# A nanobody against a winged helix protein, replacement by replacement

We start with a nanobody of 116 residues, modelled with all three of its CDR loops against a largely helical surface. Its target was a winged helix DNA-binding domain-containing protein from Actinomycetes.

Starting design: EVQLVESGGGLVQPGRSLTLSCAASGFTLSNKLAGWYRQAPGKQRELVAAIFFNIEIYADSVKGRFTISRDNAKNSIYLQMNSLRPEDTALYYCAAERLVSGQEYWGQGTQVTVSS

Target: MFSCEFPKMSHPSKDLDTLIHPPLGFSLIAALCNLEDVDLRFLADLLEVGDSILSQTLAAMRDAGLVEVHEESAGRRNRTWVGVTDEGRRAFNRHVEALREIIASGT

Co-folded model of the target and the binder:
């Protein structure tokens, strides 16, 4: 119902970010904007998604400058930390404002 | 068992306030897209307000008068409804969605009637 309006943003709008528009991309950036840097496993558990699709999405967002991904080696285990960049916060805010305008206009 | 239970509806005079509550059991609201819809007789159900992490969205008709909030410790969302008008009269539903899968959960609704 409201998922068709809010998270499934198939509206043709030049202000909608193509990396943030998909449900996982939107959920990922929204979570990171609400948190400090988090470990990748915590993020996967929070968003209820598998590691593979999450890693793919993060890689695309990192390449676009929306997130930072840092690996830390501790013995035999690596810990991956993810945080949103200042550019990522701005892109997300523009995306949310575009959504609000679409919802407000009823189109 | 999975459910959303609304409460707080009633009959009030124009200009007054009400607070709606919605408690979830059997699943966690904090990582869901959650919100309030309403349906007046003979009309389509419409979004009133939604919350996702720190994002709040409001219908134009309620912006500035209604406030959505979430209490993660109580696994609940709320709708503070101020300056109520007769056109706010409707059955108000709590709803939640798992954004990635699209799975939806709906409450049974609570009636709000604004009348002299």
């Amino acid at each position: 119902m409201f998922s068709c309006e809010f998270p499934k943003m198939s509206h043709p709008s030049k202000d909608l970010d193509t990396l943030i528009h998909p449900p996982l991309g939107f959920s990922l950036i929204a979570a990171l904007c609400n948190l400090e840097d988090v470990d990748l496993r915590f993020l996967a558990d929070l968003l209820e998604v598998g590691d593979s699709i999450l890693s793919q999405t993060l890689a695309a967002m990192r390449d676009a400058g929306l997130v930072e991904v840092h690996e830390e080696s501790a013995g035999r285990r690596n810990r991956t930390w993810v945080g949103v960049t200042d550019e990522g916060r701005r892109a997300f805010n523009r995306h949310v404002e575009a959504l609000r305008e679409i919802i407000a206009s009823g189109t | 068992e999975v459910q959303l239970v609304e409460s707080g509806g009633g009959l009030v005079q124009p200009g007054r306030s009400l607070t709606l509550s919605c408690a979830a059991s059997g699943f966690t609201l904090s990582n869901k897209l959650a919100g309030w819809y309403r349906q007046a007789p003979g009309k389509q159900r419409e979004l009133v307000a939604a919350i996702f992490f720190n994002i709040e969205i409001y219908a134009d008709s309620v912006k500035g008068r209604f406030t959505i909030s979430r209490d993660n410790a109580k696994n609940s969302i709320y709708l503070q409804m101020n300056s109520l008008r007769p056109e706010d009269t409707a059955l108000y539903y709590c709803a939640a969605e798992r954004l990635v899968s699209g799975q939806e959960y709906w409450g049974q609704g609570t009636q709000v009637t604004v009348s002299s």

Every structure and binding outcome here was computed, with no experiment behind it. Numbering is sequential along each chain, without an antibody scheme.

In the binder's CDR2, Phe52 and Phe53 lay along the target helix bearing Phe26 and Ala30, while Ile55, Glu56 and Ile57 met the target between Phe92 and Ile103. The binder's Lys32 in CDR1 and Arg98 in CDR3 both formed salt bridges with target Glu48. Each design was compared with the best so far, which we call the parent sequence.

## Phe53Leu

The binder's Phe53 rested against target Ala30, Ala31, Asn34 and Leu46. With leucine there, the design was predicted to lose much of its affinity. It could not be placed confidently on the target, which suggests that this patch needed the broad aromatic ring.

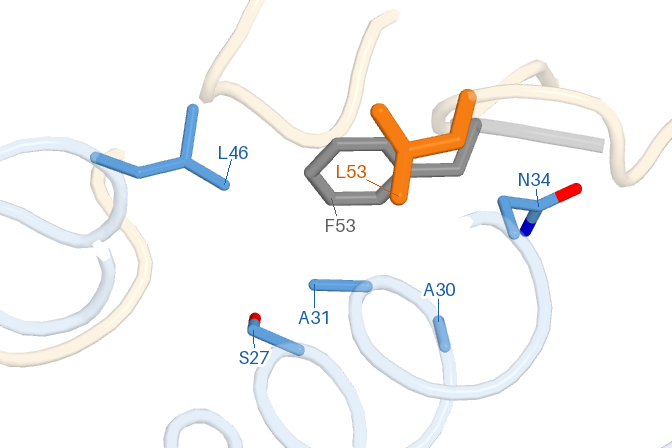
Phe53Leu near target Ala30, Ala31 and Leu46, with the old side chain gray, the new one orange and target residues blue. Each close-up shows one of several predicted models, with close polar atoms joined by dashes; some don't hold up in repeat predictions, and the text doesn't count them.

## Leu33Val and Glu97Gln

In the binder, Leu33 touched target Phe6, and Glu97 had no steady partner. These replacements seemed to leave predicted affinity lower, with no reliable placement. Valine may have been too short, but either change could have been responsible.

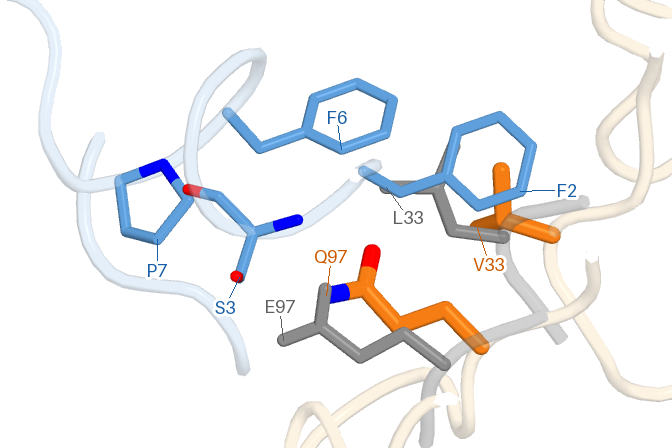
Leu33Val and Glu97Gln beside target Phe2, Ser3 and Phe6.

## Phe53Asn and Glu97Leu

Here asparagine replaced the ring over target Ala30 and Ala31, and leucine replaced the binder's unengaged Glu97. This design was expected to bind far less strongly than the parent sequence. Its position was uncertain; a small amide probably suited that mostly nonpolar patch poorly.

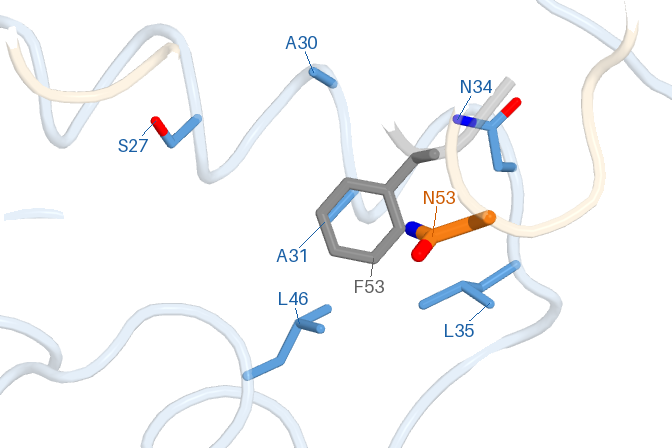
Phe53Asn facing target Ala30, Ala31 and Asn34.

## Phe53Leu and Arg98Trp

Leucine again replaced that ring, while tryptophan replaced the arginine paired with target Glu48. Modelled recognition was much poorer, and no dependable complex emerged. Phe53Leu alone had done similar damage, so we learned little about tryptophan.

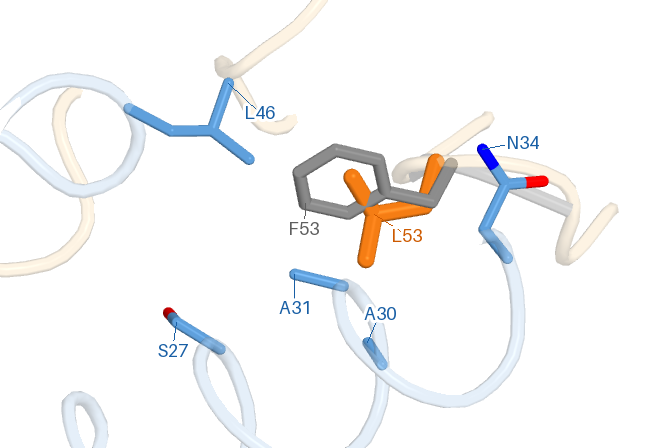
Phe53Leu, with the variant laid onto the earlier design's pose, near target Ala30 and Leu46.

## Ile55Trp

The binder's Ile55 sat against target Phe92 and Val96. Introduced into the parent sequence, tryptophan produced a large loss in predicted binding. The model gave no firm placement, perhaps because the double ring was too bulky beside that helix.

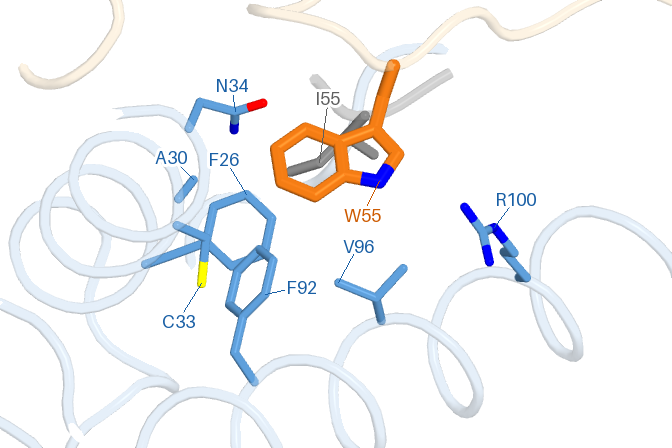
Ile55Trp among target Phe26, Phe92 and Val96.

## Ala34Met and Phe53Val

The binder's Ala34, in CDR1, made no steady contact, whereas Phe53 covered target Ala30 and Ala31. With both replaced, affinity was predicted to fall sharply, and the arrangement was unresolved. Losing the ring was the likelier cause, though methionine may have contributed.

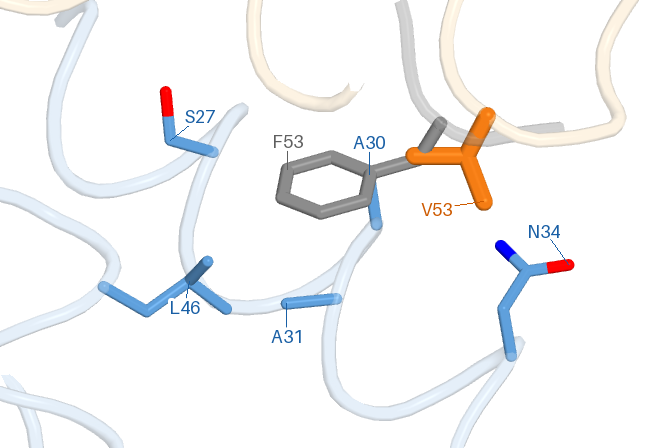
Phe53Val opposite target Ala30, Ala31 and Leu46.

## Asn54Gly and Glu104Thr

Of these two binder residues, Asn54 touched target Asn34, and Glu104 in CDR3 had no lasting partner. The pair appeared to leave computed affinity lower. Without a trustworthy complex or separate tests, neither could be blamed.

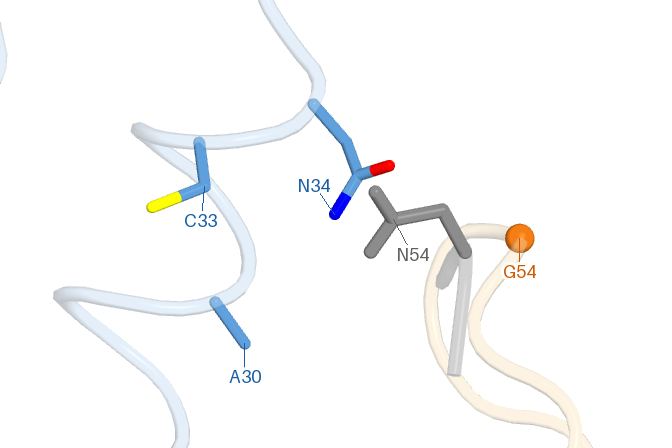
Asn54Gly next to target Cys33 and Asn34.

## Glu104Leu

This time the binder's unpartnered Glu104 changed alone, to leucine. The design was modelled as binding less strongly than the parent sequence. Its placement was doubtful, and the contacts offered no explanation.

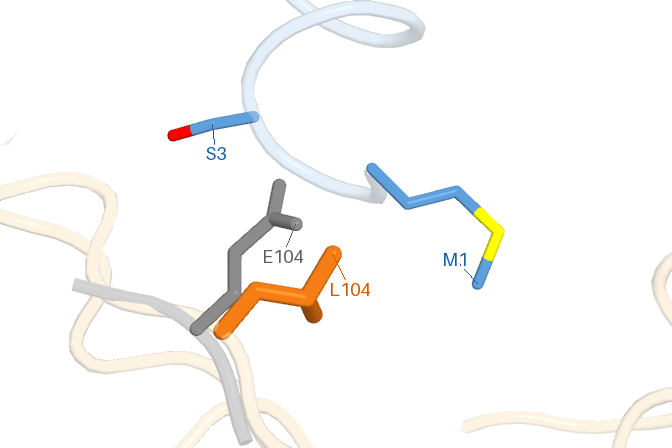
Glu104Leu with target Met1 and Ser3.

## Ile55Glu and Arg98Tyr

Glutamate replaced the isoleucine against target Phe92 and Val96, and tyrosine replaced the arginine at target Glu48. Predicted recognition was poorer, with no settled binding mode. Charge near nonpolar residues, a poorly fitting ring, or both might have been the cause.

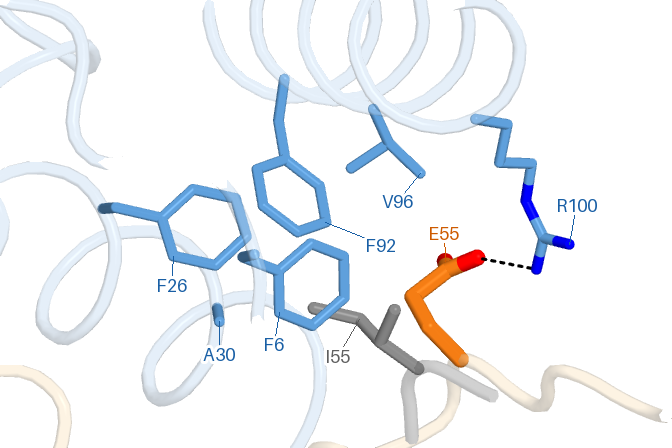
Ile55Glu near target Phe92, Val96 and Arg100.

## Arg98Asn

Next, a short, neutral asparagine replaced the binder's Arg98, which was salt-bridged to target Glu48. This produced a large gain in predicted binding, and the design became the parent sequence.

Asn98 hydrogen-bonded to the same glutamate. The binder's Asn31 gained a bond to it too, along with packing against target Leu46, and framework Tyr37 bonded to target Glu5. The shorter side chain plausibly let neighbouring residues settle closer, outweighing the lost salt bridge.

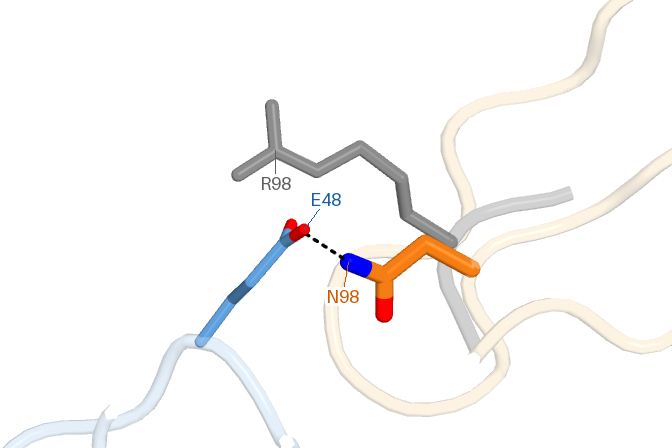
Arg98Asn beside target Glu48.

## Ile55Glu and Glu56Asp

The binder's Ile55 lay against target Phe92 and Val96, while its Glu56 made a backbone hydrogen bond to target Arg100. Replacing both seemed to leave predicted affinity about where it was, and neither change was kept. Those contacts survived, and Glu55 added a salt bridge to target Arg100, which may have offset the cost of charge beside a nonpolar patch.

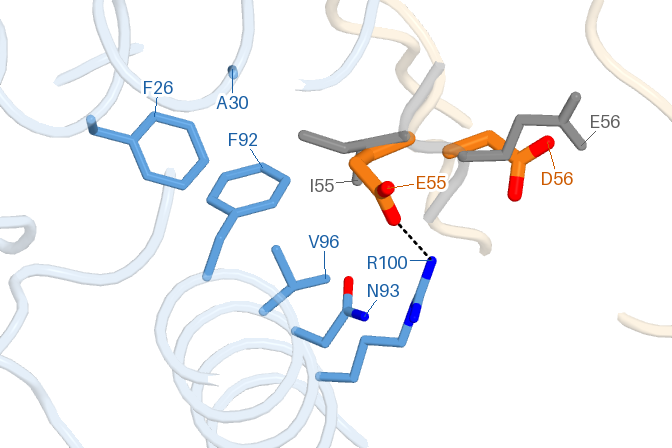
Ile55Glu and Glu56Asp along target Phe92, Val96 and Arg100.

## Ile55Tyr

Tyrosine then took the isoleucine's place against target Phe92 and Val96. This design was expected to bind less strongly than the parent sequence. The ring kept both partners and also reached target Cys33, so an extra contact did not guarantee improvement. As with tryptophan, bulk was a likely problem.

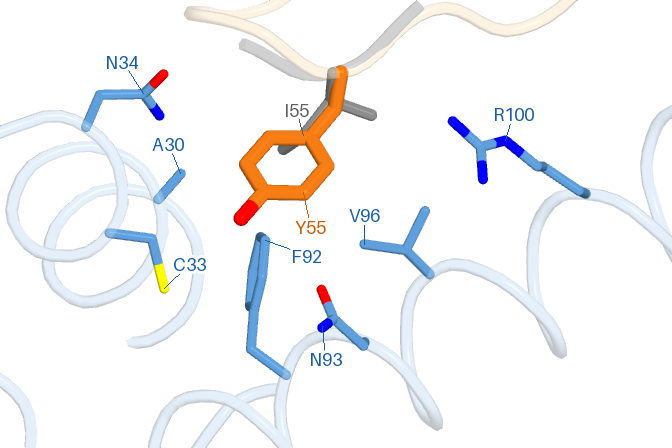
Ile55Tyr among target Cys33, Phe92 and Val96.

## Phe53Asn and Leu99Met

Asparagine again replaced the ring over target Ala30 and Ala31, while methionine replaced the CDR3 leucine touching target Phe26. Computed recognition was far poorer, with no credible placement. Methionine's share was unknown, but even this improved parent apparently depended on its Phe53.

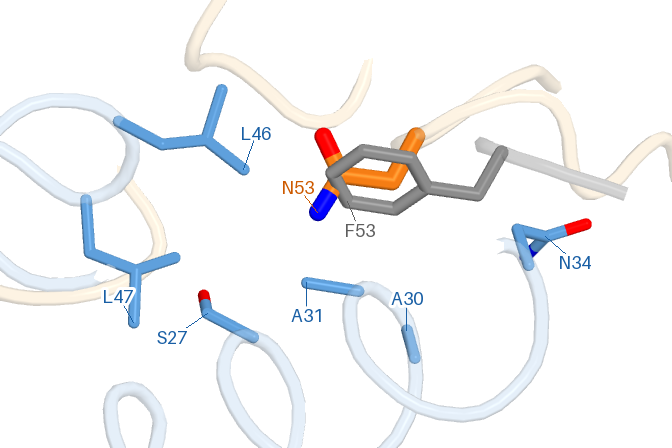
Phe53Asn near target Ala30, Leu46 and Leu47.

## Asn98Lys

The binder's Asn98 was hydrogen-bonded to target Glu48. Introducing lysine produced a loss in predicted binding. Lysine engaged that glutamate through packing, a salt bridge and a bond to its backbone, yet the binder lost Asn31's packing against target Leu46 and Tyr37's bond to target Glu5. Like arginine, a long cation may have served its own contact at its neighbours' expense.

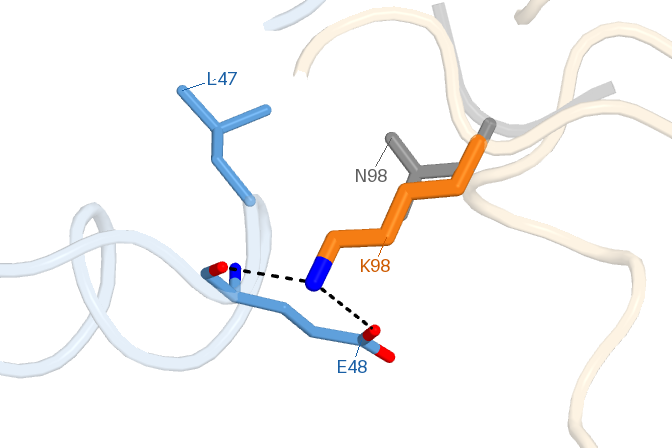
Asn98Lys beside target Leu47 and Glu48.

## Asn54Gly and Val100Ile

The binder's Asn54 now only grazed target Cys33 and Asn34, while its Val100 touched target Leu24 and Val49. With glycine and isoleucine there, the design was predicted to gain affinity, and both were carried forward.

Gly54 made a backbone hydrogen bond to target Asn34, and Ile100 added target Ser27 and Leu47 to valine's partners. Fuller packing or a more flexible turn could explain the gain, although the same Asn31 and Tyr37 contacts were lost as in the lysine design.

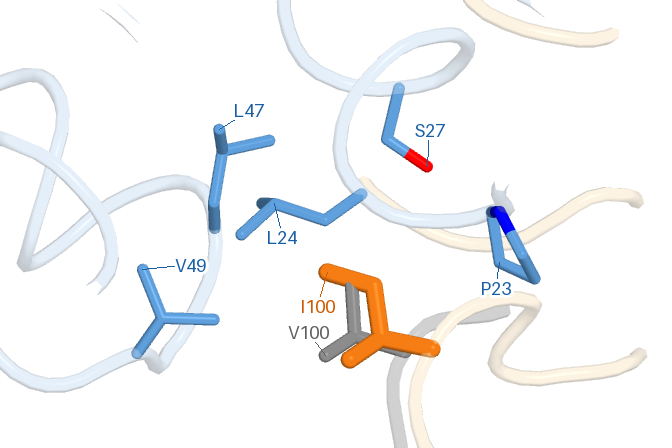
Val100Ile among target Leu24, Ser27, Leu47 and Val49.

## Ser30Arg

In CDR1, Ser30 had no steady contact. With arginine there, the design was modelled as binding more strongly, and it became the parent sequence. The binder's Arg30 and Asn31 both packed against target Leu46, although Gly54 lost its hydrogen bond. Arginine's long stem probably helped cover that leucine; no salt bridge appeared.

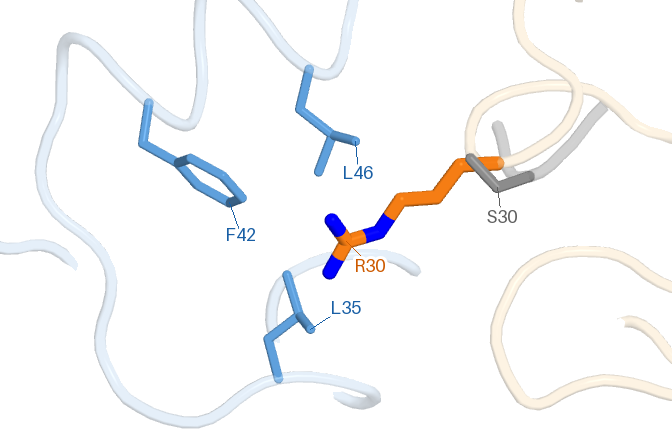
Ser30Arg near target Leu35, Phe42 and Leu46.

## Leu33Trp and Glu97Gln

By now the binder's Leu33 touched target Phe2, and its Glu97 hydrogen-bonded to target Ser3. The replacements appeared to leave predicted affinity roughly unchanged and were not kept. Trp33 spread across target Phe6, Pro7, Phe26 and Ile103, and Gln97 met target Phe2 and Phe6. That packing may only have balanced the loss of two hydrogen bonds, the one to target Ser3 and Asn98's to target Glu48.

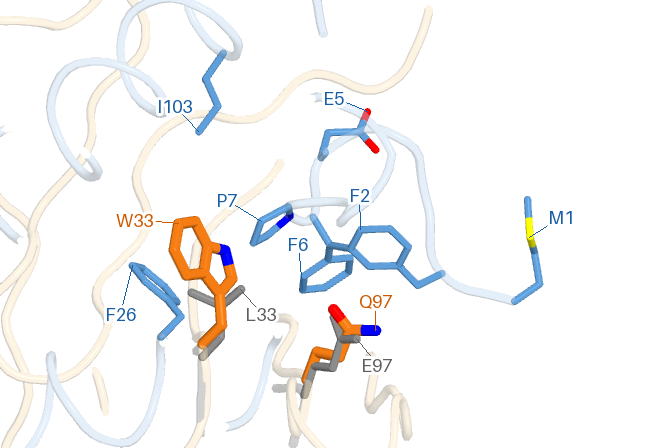
Leu33Trp and Glu97Gln with target Phe2, Phe6, Phe26 and Ile103.

## Ile55Phe and Ile100Asn

Two binder isoleucines changed here: Ile55, against target Phe26, Phe92 and Val96, and Ile100, against target Leu24, Ser27 and Val49. Modelled recognition was poorer. Phe55 added a contact with target Arg100, and Asn100 bonded to the backbone of target Leu24 and Leu47. Aromatic crowding, reduced nonpolar packing or both may have outweighed those additions.

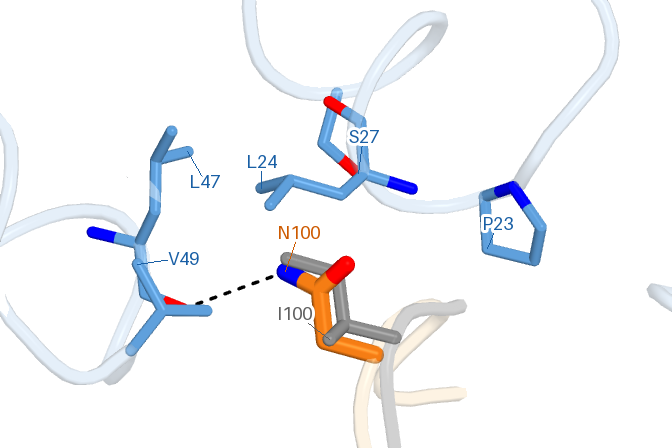
Ile100Asn facing target Leu24, Leu47 and Val49.

## Arg30Ile and Glu97Leu

The binder's Arg30 lay against target Leu46, and its Glu97 bonded to target Ser3. Making both nonpolar produced a loss in predicted binding. Ile30 still reached target Leu46, but Leu97 merely brushed target Met1 and Phe2, and Asn98 lost its bond to target Glu48. The missing hydrogen bonds were a plausible cause, though neither replacement was tested alone.

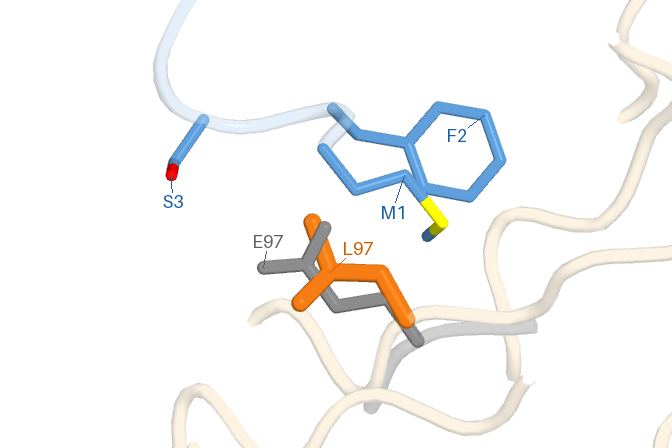
Glu97Leu beside target Met1, Phe2 and Ser3.

## What this target wants from a binder

The best design carried Ser30Arg, Asn54Gly, Arg98Asn and Val100Ile. Its interface was modelled confidently, and its predicted binding was far better than the starting design's.

Final design: EVQLVESGGGLVQPGRSLTLSCAASGFTLRNKLAGWYRQAPGKQRELVAAIFFGIEIYADSVKGRFTISRDNAKNSIYLQMNSLRPEDTALYYCAAENLISGQEYWGQGTQVTVSS

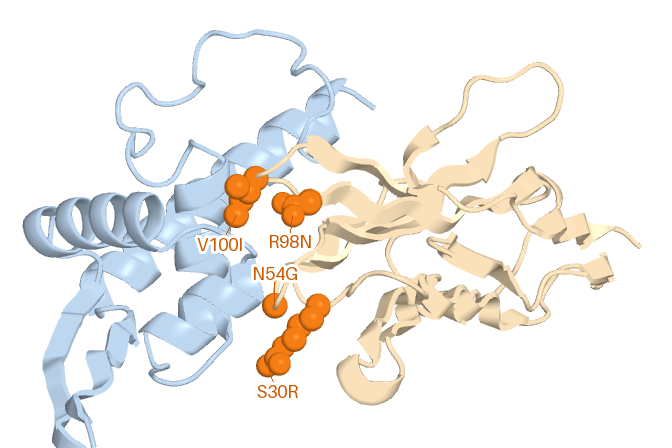
The final complex, with the target pale blue, the binder pale orange and side chains that differ from the start as orange spheres.

The predictions favored a nonpolar core: the binder's Phe53 over target Ala30, Ala31 and Leu46, its Phe52 and Leu99 against target Phe26, and its Ile55 against target Phe92 and Val96. They also favored binder Ile100 against target Leu24 and Val49, though that gain came together with Gly54.

Around this core, they favored a short, neutral Asn98 joining the binder's Asn31 and Lys32 at target Glu48, with Arg30 reaching target Leu46. On the binder, they argued against giving up the ring at 53, placing aromatics at 55, or using long cations at 98, even where those could form a salt bridge.